Interviewer: An exposed phenylalanine sits at the heart of this site on the catalytic domain of Methanosarcina mazei topoisomerase 6 subunit A.

The target sequence is: KGDALAREKLLEIAEKIYNQFEEEVVPSVSLPSRTKANLEYSDESDVWVYGDRESERSAKTVKGAFQLLKTTYATDFLINEHLARNRGSTLRELYYISEGWDYAKFKEQGESDRLIEDLEILTSLQREYFHMRPEEDGA

The starting 69-residue minibinder is: MSKAMKKLRKKLKKKAKTITKQIAKDYGASPKDAEKFNFIFSPMIDLLERILPPELEKRLKKEAKKKKQ

Co-folded model of the target and the binder:
Amino acid sequence: KGDALAREKLLEIAEKIYNQFEEEVVPSVSLPSRTKANLEYSDESDVWVYGDRESERSAKTVKGAFQLLKTTYATDFLINEHLARNRGSTLRELYYISEGWDYAKFKEQGESDRLIEDLEILTSLQREYFHMRPEEDGA
Amino acid sequence: MSKAMKKLRKKLKKKAKTITKQIAKDYGASPKDAEKFNFIFSPMIDLLERILPPELEKRLKKEAKKKKQ
Repeated sequence: KGDALAREKLLEIAEKIYNQFEEEVVPSVSLPSRTKANLEYSDESDVWVYGDRESERSAKTVKGAFQLLKTTYATDFLINEHLARNRGSTLRELYYISEGWDYAKFKEQGESDRLIEDLEILTSLQREYFHMRPEEDGA
Repeated sequence: MSKAMKKLRKKLKKKAKTITKQIAKDYGASPKDAEKFNFIFSPMIDLLERILPPELEKRLKKEAKKKKQ
């Protein structure tokens, strides 16, 4: 079922970070660069997509470490609150939920939006698989 | 939480201190910034422990079997 696939993909993110700690490697994830130079128009899907350029989100800086902590908090929340309890949230609700994340609260609504986009890319799943709900869409 | 998982958490937090020293050596962190890494890595490890205990225990058993071969 879709919930099991979503859980598996989210767990893969956590396992990667855990393995990096165990191997004494600075933790990181790779995502495509989110710059105008890396945007490519897809004729097949009629949308803009990211190209081959990648950026590393690494704990080698304090800023990168905080970003990974936010990713880890979100992964925990999606697994243990959404999937495990069959619950869902909007992006606005996620923003307010982040206020309880020590050192990792979102500074602004756009940050929760970008984090969910990151998770879609990292898992290759649409956010609805993680029980993210639209703000004003009843479907 | 099991006693085995508590020991694993402590071991992992020691590894995080090693990573913090590596970051300071390789990328030049001030003493104040080094402290921030410890504040960030500690809760990250706590979260990973919340996320992974069944899967991690399963994986550790599988790896232990491979080493005995």

How do they meet?

Designer: That residue, target Phe21, is surrounded by nonpolar side chains from the binder's first two helices. The second helix also runs along target Ala65, Leu69 and Thr72. Every structure and outcome here is computed, not measured.

Interviewer: Is the binder's Phe37Tyr variant stronger or weaker than the start?

Designer: Neither; predicted binding is about equal. On helix 2, the new hydroxyl allows hydrogen bonds to the target backbone from Ala59 to Val62, where phenylalanine makes only nonpolar contact. Shedding water may offset that gain. Phe37 stays.

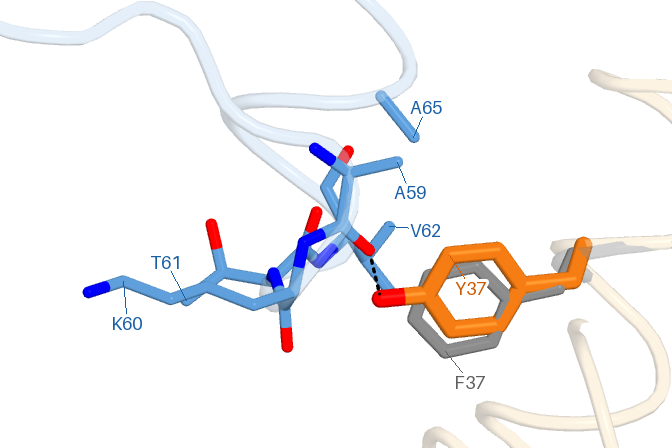
Phe37Tyr beside target Ala59 to Val62, with the old side chain gray, the new orange and target residues blue. These views use one predicted model apiece and draw its polar contacts as dashes; the text counts only contacts that most of the models share.

Interviewer: Is Ile23Glu/Phe41Trp/Leu47Val enhancing, neutral or detrimental?

Designer: Strongly detrimental to predicted affinity, so it is dropped. On helix 1, Glu23 gives up isoleucine's hold on target Val26 and Lys60. On helix 2, the bulkier Trp41 reaches Val26, while Val47 keeps leucine's partners. The binder shifts position, perhaps through lost packing or crowding, but no substitution is isolated.

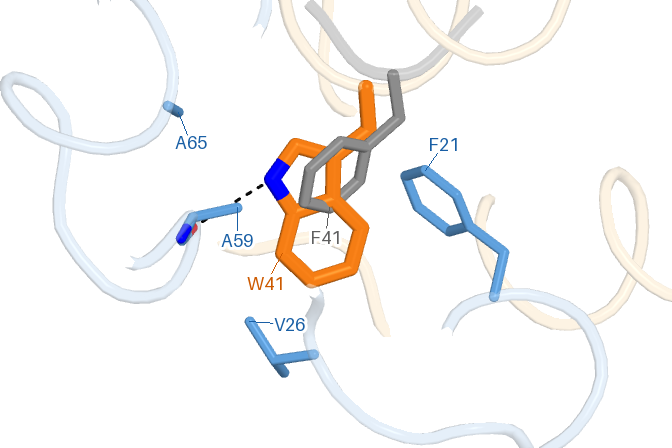
Phe41Trp among target Phe21, Val26 and Ala59.

Interviewer: Does Pro43Ile leave binding better or worse?

Designer: Slightly better, as modelled. Proline touches target Leu69; isoleucine also reaches Tyr73, plausibly covering more nonpolar surface beside helix 2. This becomes the best design so far.

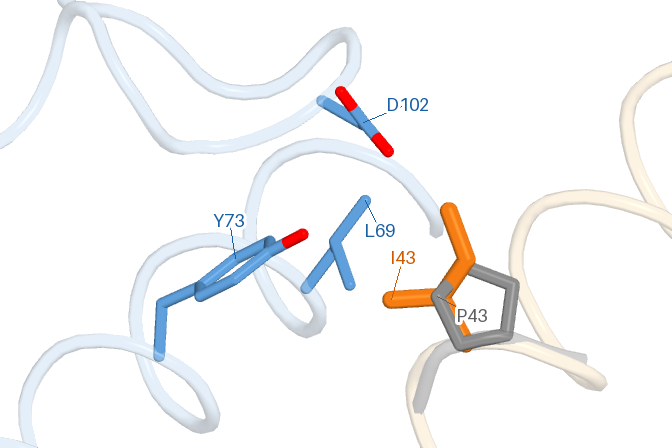
Pro43Ile near target Leu69, Tyr73 and Asp102.

Interviewer: Is Lys21Arg/Phe39Arg/Ile40Val bad news for binding?

Designer: No, predicted binding rises slightly, and all three carry forward. On helix 2, Arg39 keeps phenylalanine's contact with target Tyr103 and adds a salt bridge to Asp102. Val40 retains target Ala65, Phe66 and Leu69, while binder position 21 has no lasting partner either way. The bridge may help, but credit belongs to the set.

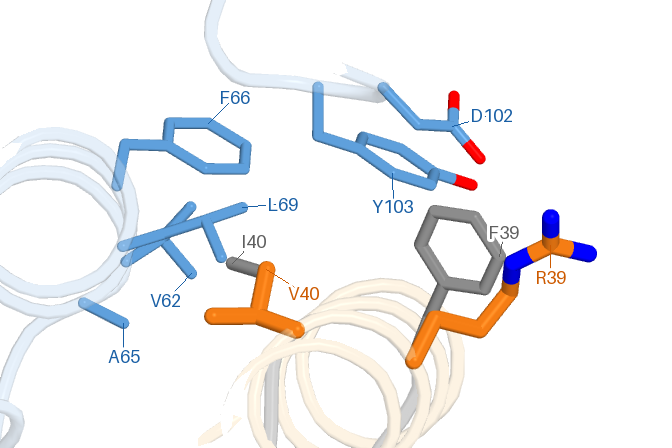
Phe39Arg/Ile40Val facing target Ala65, Phe66, Leu69, Asp102 and Tyr103.

Interviewer: Does the Asp33Val variant hold on as well as before?

Designer: Yes, about as well in the prediction. Aspartate on helix 2 rests against target Val62, whereas valine only grazes it, so the nonpolar side chain apparently finds little to bury. Asp33 stays.

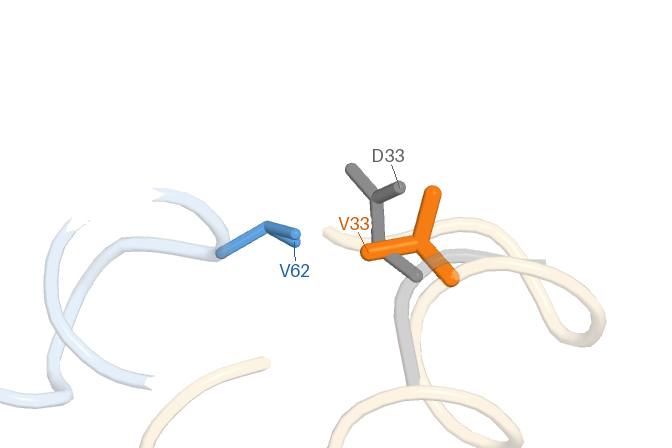
Asp33Val beside target Val62.

Interviewer: Is Phe37Tyr/Phe39's replacement changed again, giving Phe37Tyr/Arg39Ile, stronger or weaker than the best design so far?

Designer: Neither; modelled binding is equivalent. Tyr37 again adds hydrogen bonds to the target backbone, while Ile39 keeps target Tyr103 but loses the Asp102 bridge. The effects may cancel or both be small. Neither is kept.

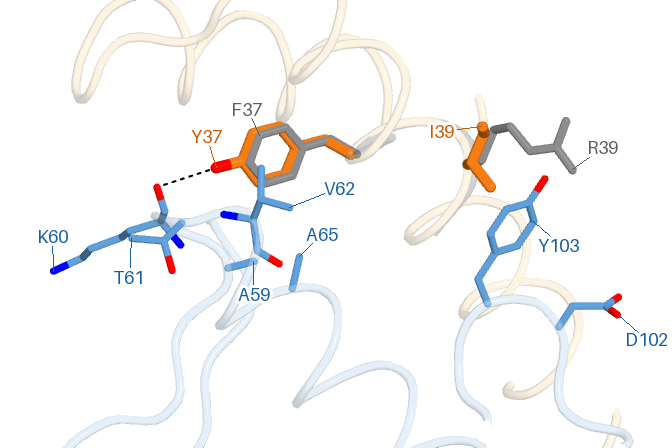
Phe37Tyr/Arg39Ile with target Lys60, Val62, Asp102 and Tyr103.

Interviewer: How would you classify Ile23Gly/Arg50Ala/Glu55Tyr?

Designer: Detrimental to computed affinity, and discarded. Glycine has no side chain to reach target Val26 and Lys60, and Ala50 on helix 2 loses the salt bridge to target Asp76. On helix 3, Tyr55 removes a negative charge near target Glu15 and engages Tyr18 and Asn19, but the losses seem to dominate.

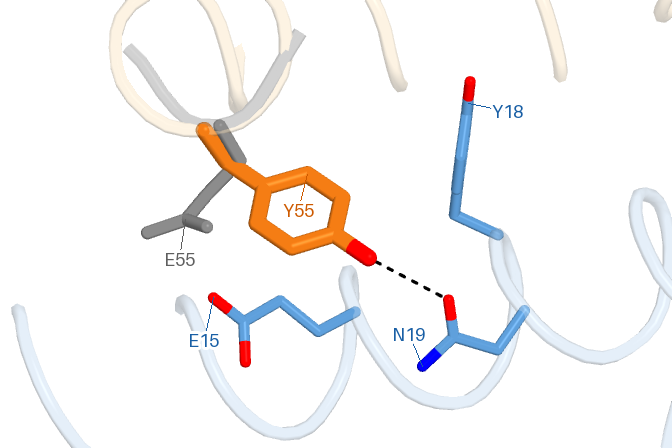
Glu55Tyr near target Glu15, Tyr18 and Asn19.

Interviewer: Tell me whether Ile19Val/Arg39Pro binds better or worse.

Designer: Neither; the prediction is about level. The shorter Val19 on helix 1 loses target Phe21 and Pro27 but keeps Glu24 to Val26. Pro39 forfeits the bridge to target Asp102, suggesting it is dispensable. Neither substitution is adopted.

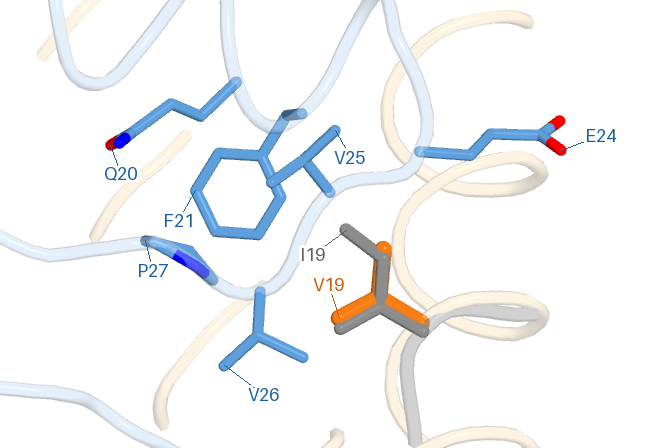
Ile19Val beside target Phe21 and Glu24 to Pro27.

Interviewer: Frankly, does Phe37Leu hurt?

Designer: No, it is predicted to be neutral. Leucine keeps target Val62 but loses the ring's contacts with Lys60, Thr61 and Ala65. The contacts don't explain why that costs so little. Phe37 remains.

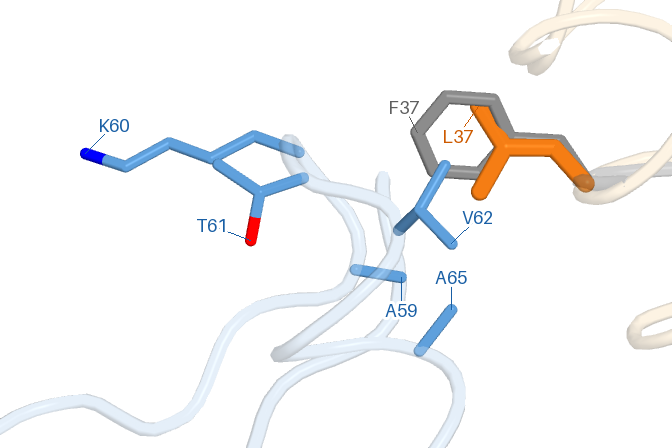
Phe37Leu with target Lys60, Thr61, Val62 and Ala65.

Interviewer: Does Tyr27Phe/Arg39Lys still grip the target as well?

Designer: Yes, it is expected to. Either ring at position 27 on helix 1 lies against target Lys60, so the hydroxyl seems unnecessary. Lys39 trades the bridge to target Asp102 for a hydrogen bond to Tyr103. The pair is set aside.

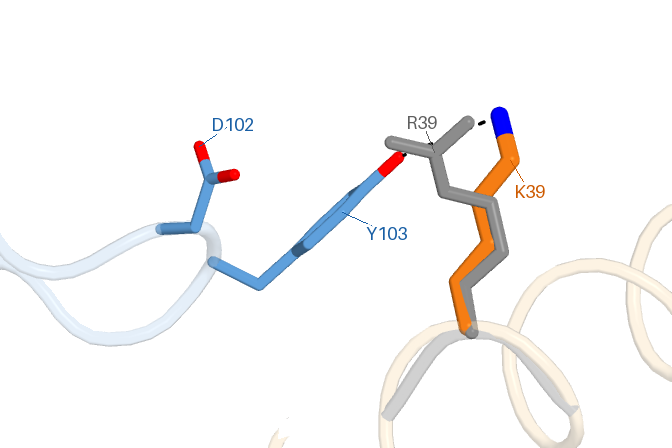
Arg39Lys beside target Asp102 and Tyr103.

Interviewer: Which describes Leu12Met/Val40Ile/Ile43Pro, stronger or weaker?

Designer: Neither; computed binding is similar, and the set is not kept. Met12 on helix 1 and Ile40 keep their predecessors' partners. Pro43 retains only target Leu69, losing Tyr73, Asp102 and Tyr103. Isoleucine's earlier advantage may be small or masked here.

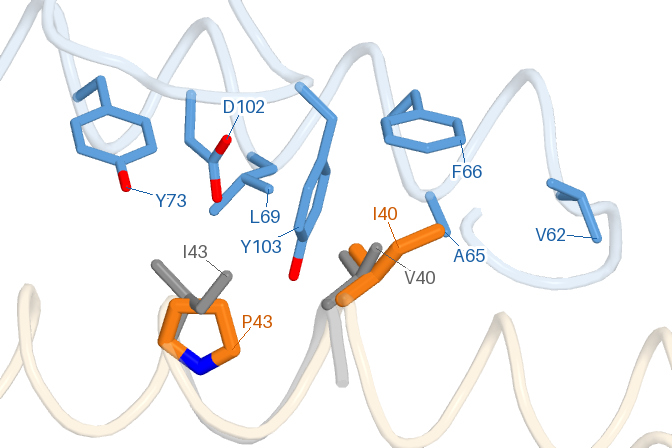
Val40Ile/Ile43Pro near target Phe66, Leu69, Tyr73 and Tyr103.

Interviewer: Is Leu52Arg enhancing, neutral or detrimental?

Designer: Enhancing, in the prediction, and it becomes the best design so far. Leucine, in the loop after helix 2, lies against target Ala14, Glu15 and Tyr18. Arginine merely brushes target Leu11, but binder Pro53 now covers leucine's old patch and Pro54 meets target Glu15. The gain may come from that rearrangement.

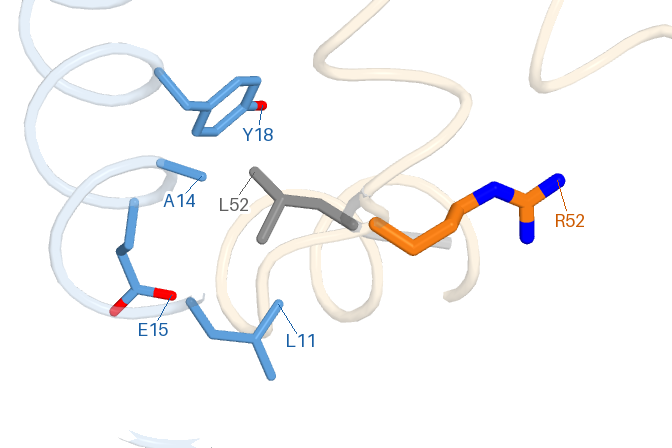
Leu52Arg near target Leu11, Ala14, Glu15 and Tyr18.

Interviewer: Does Ala16Trp/Ile23Gln/Glu55Tyr leave binding better or worse?

Designer: Worse, as modelled, so it is dropped. Trp16 on helix 1 extends beyond target Phe21 to the adjoining loop, and Tyr55 adds target Asn19 and Glu22. However, Gln23 swaps nonpolar contact with target Val26 and Lys60 for backbone hydrogen bonds, and binder Lys15 loses its hydrogen bond to target Glu22. Those losses may outweigh the additions.

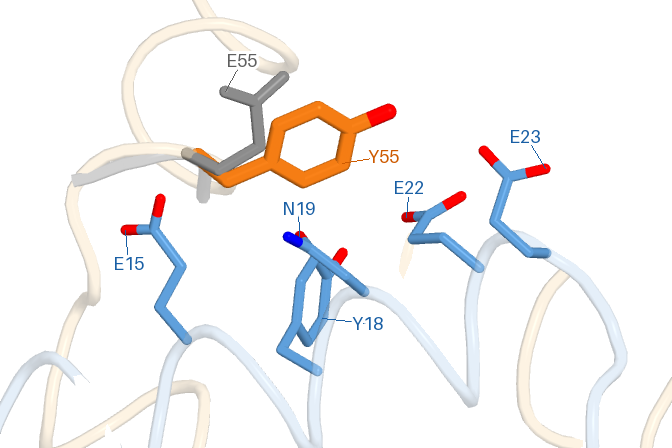
Glu55Tyr alongside target Glu15, Tyr18, Asn19 and Glu22.

Interviewer: Is Ile19Met/Pro53Arg bad news?

Designer: No, predicted binding hardly moves. Met19 adds target Pro27 to isoleucine's partners. Arg53 leaves proline's patch, but binder Arg52 now reaches target Ala14, perhaps compensating. Neither substitution carries forward.

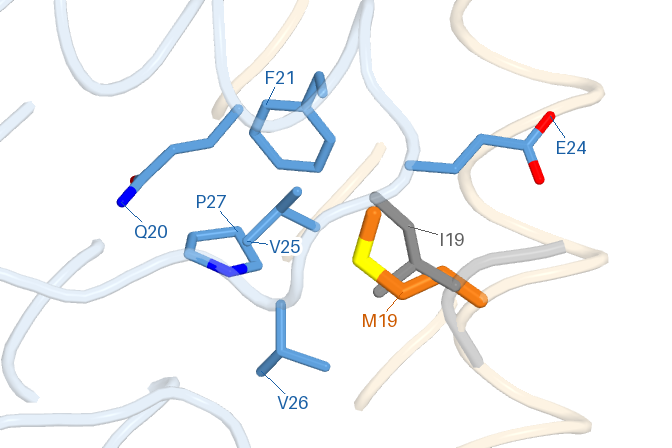
Ile19Met beside target Phe21 and Glu24 to Pro27.

Interviewer: Does Leu12Met/Glu55Arg hold on as well as before?

Designer: Yes, and slightly better by prediction, so both are kept. Met12 regains target Phe21, which leucine loses in the Leu52Arg round. Arg55 removes a like charge near target Glu15 and forms a salt bridge with Glu22. That suits this acidic helix, though either substitution could contribute.

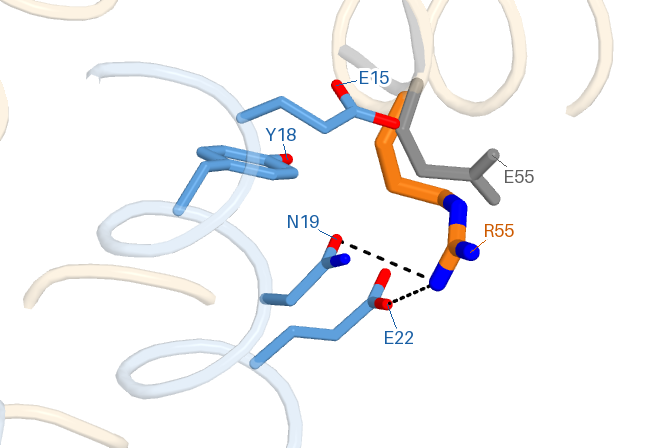
Glu55Arg facing target Glu15, Tyr18 and Glu22.

Interviewer: Which design is best overall?

Designer: The one carrying Leu12Met/Lys21Arg/Phe39Arg/Ile40Val/Pro43Ile/Leu52Arg/Glu55Arg. It is predicted to bind far better than the start, with a confidently modelled interface.

Its sequence is: MSKAMKKLRKKMKKKAKTITRQIAKDYGASPKDAEKFNRVFSIMIDLLERIRPPRLEKRLKKEAKKKKQ

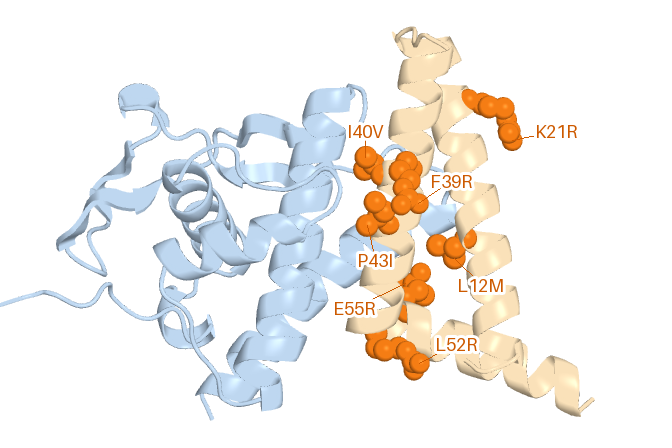
The final complex, with the target pale blue, the binder pale orange and substituted side chains as orange spheres.

Interviewer: What does this target want from a binder?

Designer: The predictions favor nonpolar side chains around target Phe21, from binder positions 12, 16, 19, 41, 44, 45 and 48, with 40, 43, 47 and 51 lining the target helix from Ala65 to Asp76. At the edges, they favor positive charges facing acids: binder Lys15, Arg50 and Arg55 meet target Glu24, Asp76 and Glu22. Arginine at binder position 52 beats leucine, apparently indirectly, while 33, 37 and 39 tolerate variety.

They argue against replacing binder Ile23 with glycine or a polar residue. Every such round loses ground, although other substitutions always accompany the change. Nor do they reward added bulk or hydrogen bonds at the expense of existing packing.